# Stepwise mutation of a minibinder against a Brassica Myb/SANT-like protein

The target was a Myb/SANT-like domain-containing protein from Brassica, possibly a single domain of the full protein. The binding site spanned helical surfaces and neighbouring loops, mixing basic, polar and aromatic side chains. The binder had 86 residues and four helices.

Target sequence: MSVQQLVQQPGREHLPVLHPNPRPGHTTWFDKSSNGNSRSINNLMYSMLHTGYSKWSVIPREDRELWFRQFAQEFTWESGLTETVRQKFNEKAMDSYTKQINAWKTVWQKNKRPRYINGTVWEQLIVHWEKDDTAATS

Starting binder sequence: SLSSEEFEEFLNSPELQKSFIEKNSELLKKMEEAVEEALEEAGSGSSDDEVYVAVMEAFYDLMEEYGIDDEDYDLDFLALMILMMQ

This is the structural model for those sequences.
């Protein structure tokens, strides 16, 4: 079942509703001041991250769609907005991932390891960063 | 919220990092205590992913307690808090 089909299903009345233009008492995805969306995106993305992708653009579309499907379990929206919500989800997740990778790389450059990282992800990121350094010094 | 460039500048600036630590010393201490409690509750049988999520939930709960609810601030503030705890 696609996310578009899922959003059209009955039984979603208890989910917070995302609106394109925020109003008092409403949750929105399209405004920088949107509440709780970053928390939900970070938690679902990092709980499902099992491969050390060095940047957002190399993350498989299948993985990103799976994350978006999980996001649709926590929020709902008017069914005509699904592609807009997908775009905003991907933009927010990309920004978060890019910053997190940069912070982890900074820790690695100081010969340290982040205290709370999946071990497989960390090892795979190191492989990528070592290749980038070797290529740059050629 | 910080742009990607501002975030990277912070990562490479000992002066900005020192100012951040001094300004947020009480919150950093509470964060360390909350993380320690979350790790103890998770136990030795938890996967790395479960530990990471437990730590992030403790951080988000603490930020909410302090009235820090800016979505962009949450991401940047969390990353900086973790970096400073290294």

All structures and effects on binding were computed, and none was measured. Each step mutated the best design so far, termed the reference, and was compared with it. Residue numbers denote the binder unless attributed to the target.

## Step 1: Phe7→Glu

The binder bearing Phe7→Glu was predicted to underperform the reference by a wide margin, and the mutation was discarded. In helix 1, Phe7 had rested against target Lys99 and Ala103, whereas the variant could not be placed reliably on the target. A carboxylate was probably a poor substitute for a ring covering a methyl group and the aliphatic stem of a lysine.

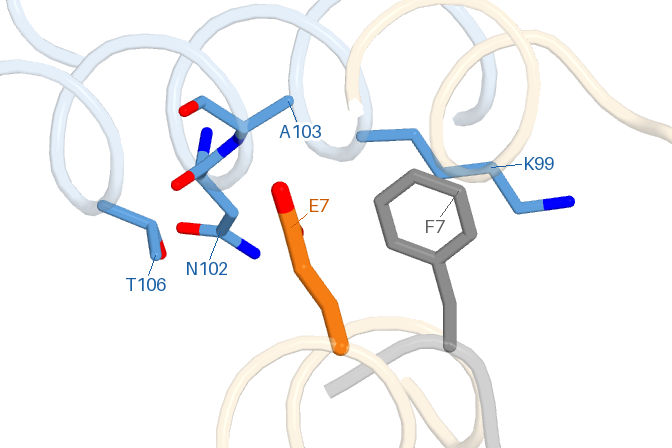
Phe7→Glu near target Lys99, Asn102, Ala103 and Thr106, with the old side chain gray, the new one orange and target residues blue. These views use one predicted model apiece and draw its polar contacts as dashes; a bond that most other predictions lack is treated as absent in the text.

## Step 2: Glu32→Trp and Gln86→Tyr

Carrying Glu32→Trp and Gln86→Tyr, the binder was expected to bind like the reference, which was retained. In helix 2, Glu32 had formed a salt bridge with target Arg115, which Trp32 only grazed. At the C-terminus, Gln86 had lain against the same arginine, while Tyr86 met target Lys112. Val35 also lost contact with target Tyr116. Either these contacts mattered little or the changes offset one another.

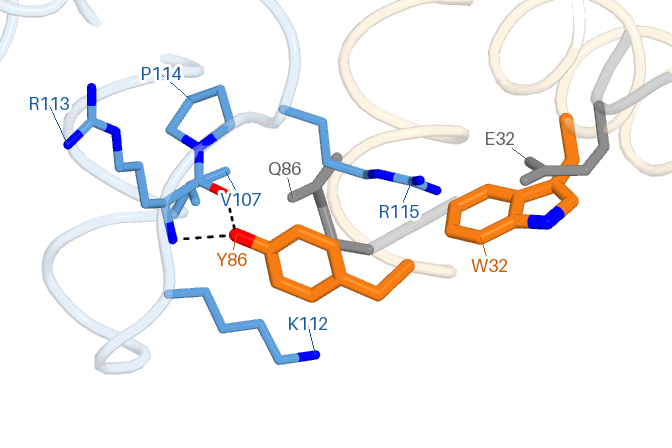
Glu32→Trp and Gln86→Tyr beside target Lys112, Arg113, Pro114 and Arg115.

## Step 3: Leu2→Met and Ser4→Leu

The Leu2→Met, Ser4→Leu variant's predicted affinity increased, and it became the reference. In the N-terminal loop, Met2 preserved the backbone hydrogen bond to target Lys99. In helix 1, Ser4 had only brushed target Asp95 and Lys99, whereas Leu4 settled against target Thr98 and Lys99. Covering their nonpolar portions may have helped, although neither mutation was tested alone.

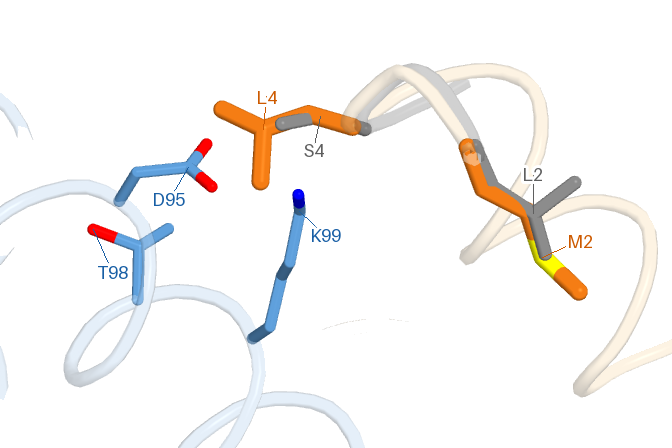
Leu2→Met and Ser4→Leu beside target Asp95, Thr98 and Lys99.

## Step 4: Phe7→Asp and Met81→Ala

Together, Phe7→Asp and Met81→Ala probably impaired binding in the model, and both were dropped. Asp7 touched target Lys99 and formed a salt bridge with it, but both this position and Leu11 lost contact with target Ala103. Position 81, in helix 4, had no persistent target contact before or after. As in step 1, an acid seemed unable to replace the ring, though the smaller Ala81 could also have contributed.

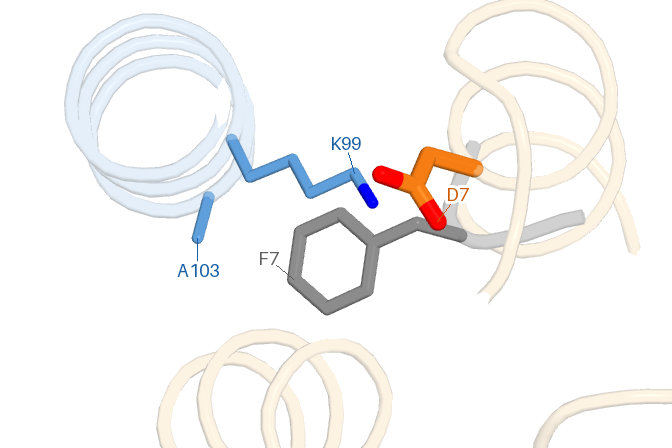
Phe7→Asp beside target Lys99 and Ala103.

## Step 5: Leu39→Lys and Glu57→Asp

The binder bearing Leu39→Lys and Glu57→Asp fell far below the reference in the prediction and was rejected. No reliable complex emerged. Leu39, in helix 2, had lain at the edge of target Arg115, where lysine might be repelled. Glu57, in helix 3, had made a salt bridge with target Arg39 and a hydrogen bond with target Asn43, which the shorter aspartate might not reach. Either mutation could have been responsible.

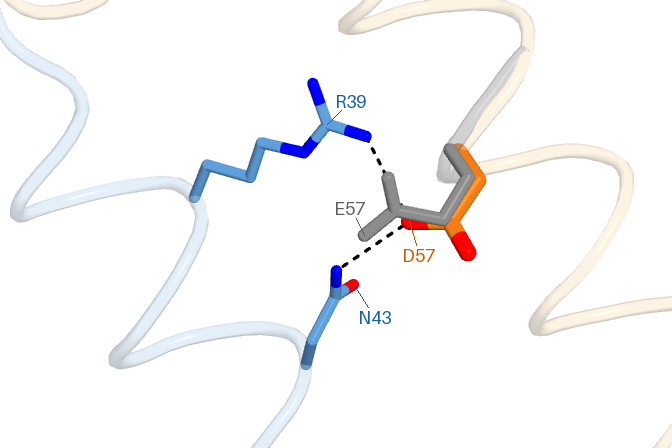
Glu57→Asp beside target Arg39 and Asn43.

## Step 6: Asp76→Phe

Carrying Asp76→Phe, the binder was predicted to bind better than the reference and replaced it. Neither residue at this helix 4 position touched the target consistently, and Phe7 lost its contact with target Ala103. The contacts therefore did not explain the gain. Better packing within the binder was one possibility.

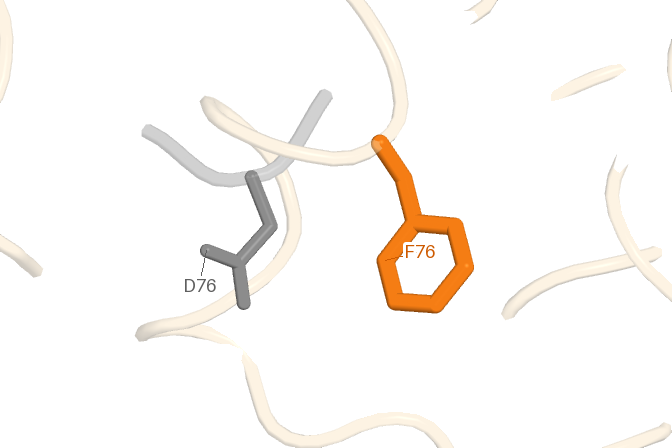
Asp76→Phe, with the old binder superimposed on the new pose and no target residue near enough to be drawn.

## Step 7: Phe7→Leu

The Phe7→Leu variant's computed affinity was maintained, and Phe7 was kept. Leu7 contacted target Lys99, as Phe7 had, and also reached target Ala103. Target Asn102 exchanged its contact with Leu11 for one with Leu4. Given the acidic variants, position 7 appeared to need hydrophobic bulk, but not necessarily a ring.

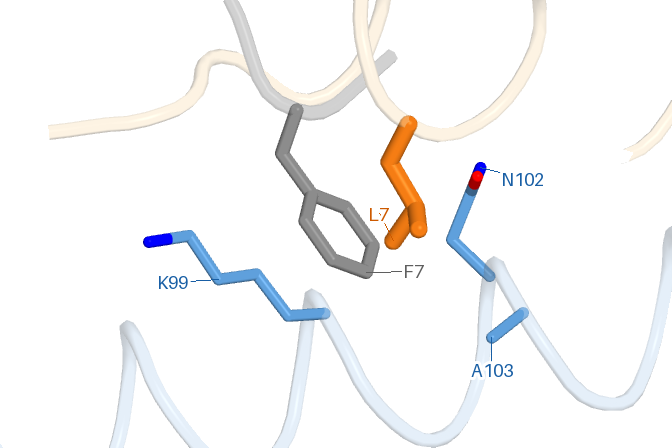
Phe7→Leu beside target Lys99, Asn102 and Ala103.

## Step 8: Leu4→Lys and Tyr52→Ser

Leu4→Lys with Tyr52→Ser probably weakened the modelled binding, so the reference stood. Lys4 gave up leucine's contacts with target Thr98 and Lys99. In helix 3, Tyr52 had nestled against target Tyr46 and Tyr116 and hydrogen-bonded to target Gln100. Ser52 still touched target Tyr46 and bonded to the backbone of target Tyr116, but no longer reached the glutamine. Both mutations removed nonpolar surface, a plausible cause that could not be apportioned between them.

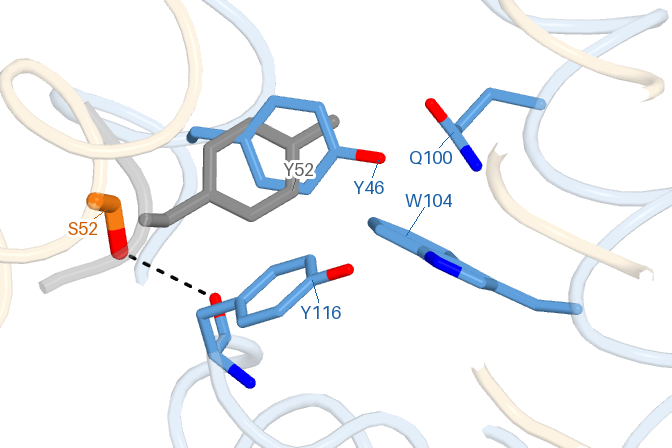
Tyr52→Ser among target Tyr46, Gln100, Trp104 and Tyr116.

## Step 9: Asn12→Phe and Val35→Ala

The binder bearing Asn12→Phe and Val35→Ala outperformed the reference in the prediction and was adopted. In helix 1, Asn12 had made no lasting target contact, whereas Phe12 leaned on target Thr106. In helix 2, Ala35 touched target Tyr116 as valine had. Elsewhere, Phe7, Phe59 and Phe77 gained contacts with target Ala103, Tyr116 and Lys99, respectively, while Asp49 lost its hydrogen bond to target His50. Broader hydrophobic contact may have accounted for the pair's benefit.

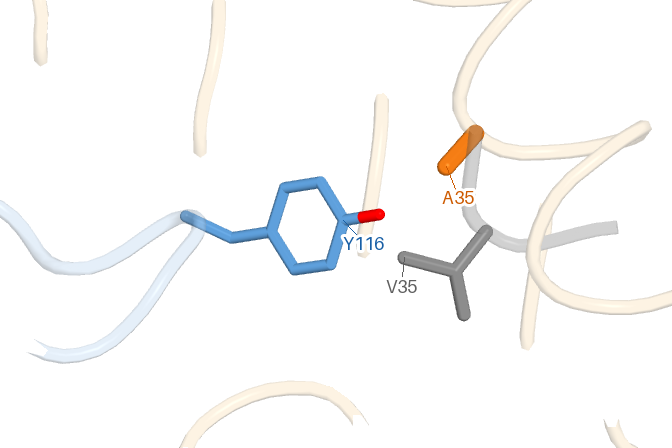
Val35→Ala beside target Tyr116.

## Step 10: Glu32→Pro

Carrying Glu32→Pro, the binder was expected to bind far worse than the reference and was set aside. The model found no dependable arrangement of the two chains. Glu32 had paired with target Arg115, but that salt bridge had been lost without a net penalty in step 2. Proline, which lacks a backbone amide hydrogen, more likely disrupted helix 2.

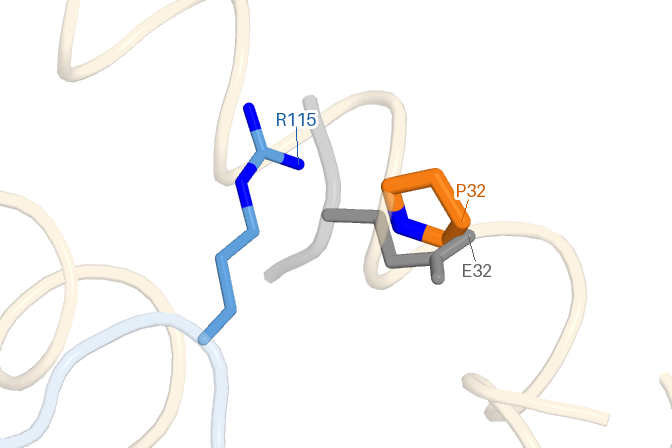
Glu32→Pro beside target Arg115.

## Step 11: Leu78→Tyr

The Leu78→Tyr variant's predicted affinity increased, making it the new reference. In helix 4, Leu78 had not engaged the target consistently. Tyr78 lay against target Ala103 and hydrogen-bonded to target Thr106, suggesting that a ring with a polar tip suited this mixed surface. The binder also shifted: Glu36 replaced Glu32 as the salt-bridge partner of target Arg115, Leu39 moved against that arginine, Asp49 regained target His50, and Ala35 left target Tyr116. This repositioning may have contributed too.

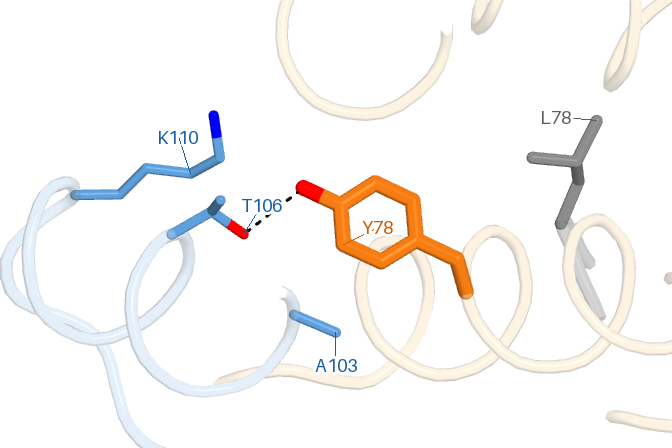
Leu78→Tyr beside target Ala103, Thr106 and Lys110, with the old binder superimposed on the new pose.

## Step 12: Asp49→Thr

Asp49→Thr probably made no difference to the modelled binding and was not kept. In helix 3, Asp49 had hydrogen-bonded to target His50 and Asn118. Thr49 retained the bond to the asparagine and rested against target Ser47 and His50. A negative charge thus seemed unnecessary here.

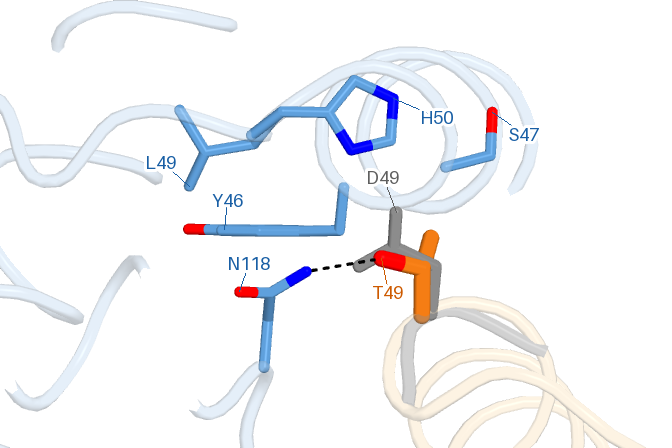
Asp49→Thr beside target Ser47, His50 and Asn118.

## Step 13: Leu39→Ile and Asp49→Ser

The binder bearing Leu39→Ile and Asp49→Ser was predicted to underperform the reference severely and was discarded. Ser49 preserved the hydrogen bonds to target His50 and Asn118. Ile39, however, left target Arg115 and only skimmed target Tyr116. The salt bridge to target Arg115 reverted from Glu36 to Glu32, Tyr52 lost its bond to target Gln100, and Asp74 lost its salt bridge with target Lys99. The β-branched isoleucine may have altered how helix 2 sat.

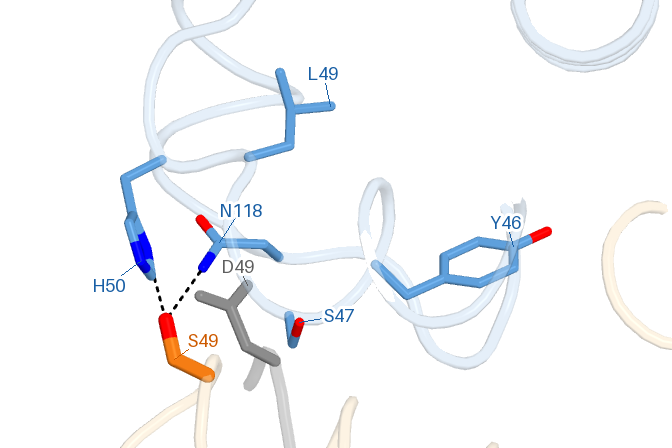
Asp49→Ser beside target Ser47, His50 and Asn118.

## Step 14: Asp49→Ser

Carrying Asp49→Ser alone, the binder was expected to bind like the reference, which remained in place. Ser49 kept the hydrogen bond to target Asn118, lost that to target His50 and touched target Ser47. This tolerance implicated Leu39→Ile, alone or in combination, in the preceding decline.

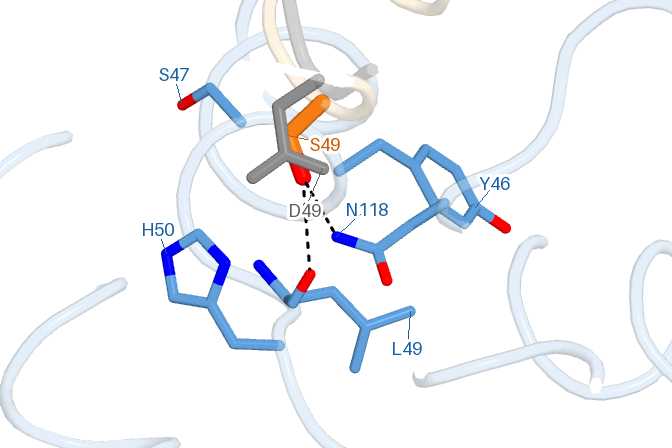
Asp49→Ser as a single mutation, near target Ser47, His50 and Asn118.

## Step 15: Leu39→Lys and Met81→Glu

The Leu39→Lys, Met81→Glu variant's computed affinity decreased sharply, and neither mutation was retained. Lys39 placed a positive charge near target Arg115, against which leucine had rested. Met81 had by now come to lie among target Ala103, Trp104, Val107 and Pro114. Of these, Glu81 kept only the proline, adding a hydrogen bond to the backbone of target Arg115. Asp48 also lost target Asn118 and Gly119, and Tyr52 lost target Gln100. Charge repulsion and a vacated hydrophobic patch were both plausible causes.

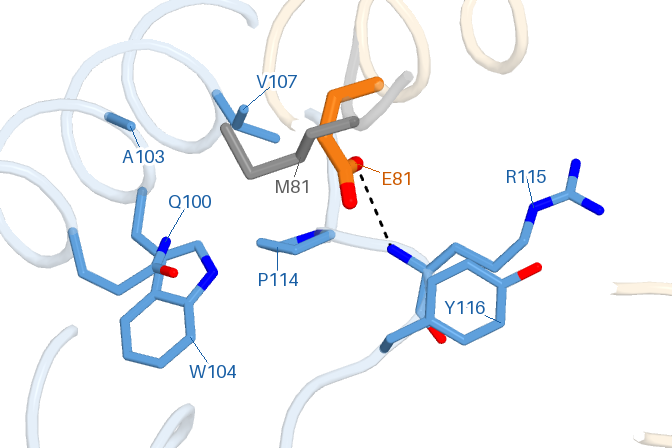
Met81→Glu among target Ala103, Trp104, Val107, Pro114 and Arg115.

## Step 16: Asp48→Glu and Met85→Glu

Asp48→Glu with Met85→Glu probably impaired binding greatly in the model, and the pair was rejected. The variant had no trustworthy bound structure. In helix 3, Asp48 had touched target Asn118 and hydrogen-bonded to the backbone of target Gly119, a geometry that a longer side chain might spoil. In the C-terminal loop, Met85 had lain against target Val107, Lys110 and Lys112, where glutamate would offer complementary charge but less nonpolar surface. The two effects were not separated.

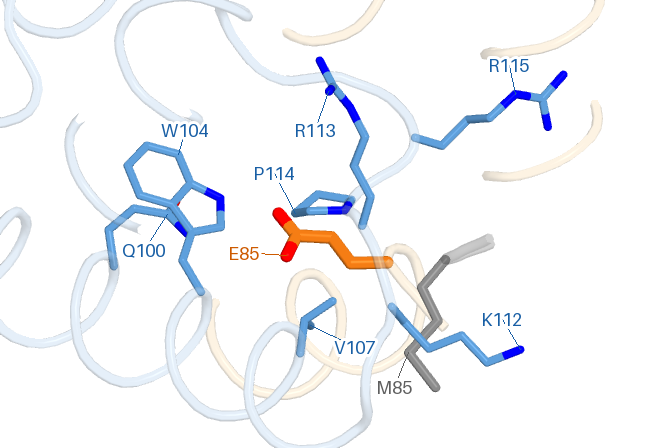
Met85→Glu near target Val107, Lys112, Arg113 and Pro114, with the variant superimposed on the earlier design's pose.

## The resulting design

The best design overall was that of step 11, carrying Leu2→Met, Ser4→Leu, Asn12→Phe, Val35→Ala, Asp76→Phe and Leu78→Tyr. It was predicted to bind far better than the starting binder, with a confidently modelled interface.

Final binder sequence: SMSLEEFEEFLFSPELQKSFIEKNSELLKKMEEAAEEALEEAGSGSSDDEVYVAVMEAFYDLMEEYGIDDEDYDLFFYALMILMMQ

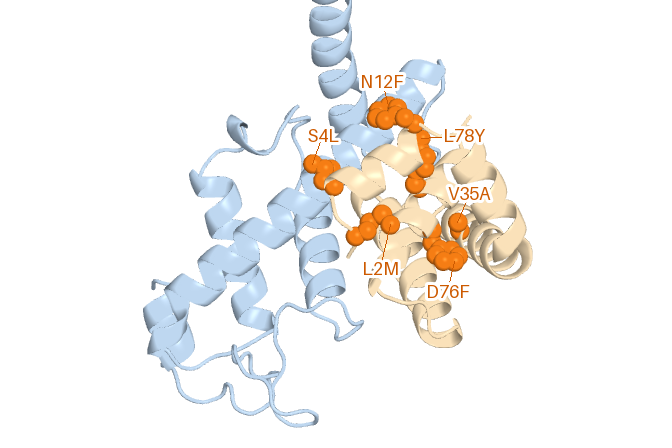
The whole final complex, with the target pale blue, the binder pale orange and side chains that differ from the start as orange spheres.

## What the predictions favored

The predictions favored hydrophobic coverage of the target helix running from Thr98 to Lys110. On the binder, this came from Leu4, Phe or Leu at position 7, Leu11, Phe12, Met81 and Met85, with Tyr78 adding a hydrogen bond to target Thr106. Away from the interface, Phe was preferred to Asp at position 76.

Helix 3 supplied Tyr52 against target Tyr46, Trp104 and Tyr116, Asp48 at target Asn118 and Gly119, and the acidic Glu57, Asp61 and Glu64 around target Arg39, although none was tested individually. Position 49 accepted Asp, Thr or Ser, each hydrogen-bonding to target Asn118. Target Arg115 was met by an acid and Leu39 from helix 2.

The clearest features to avoid were an acid at position 7 and proline within helix 2. Paired mutations also argued, less directly, against Lys or Ile at 39, Lys at 4, Ser at 52, Glu at 81 or 85, and changes in the length of Asp48 or Glu57. Despite the site's many basic residues, the predictions favored keeping nonpolar contacts over exchanging them for negative charge.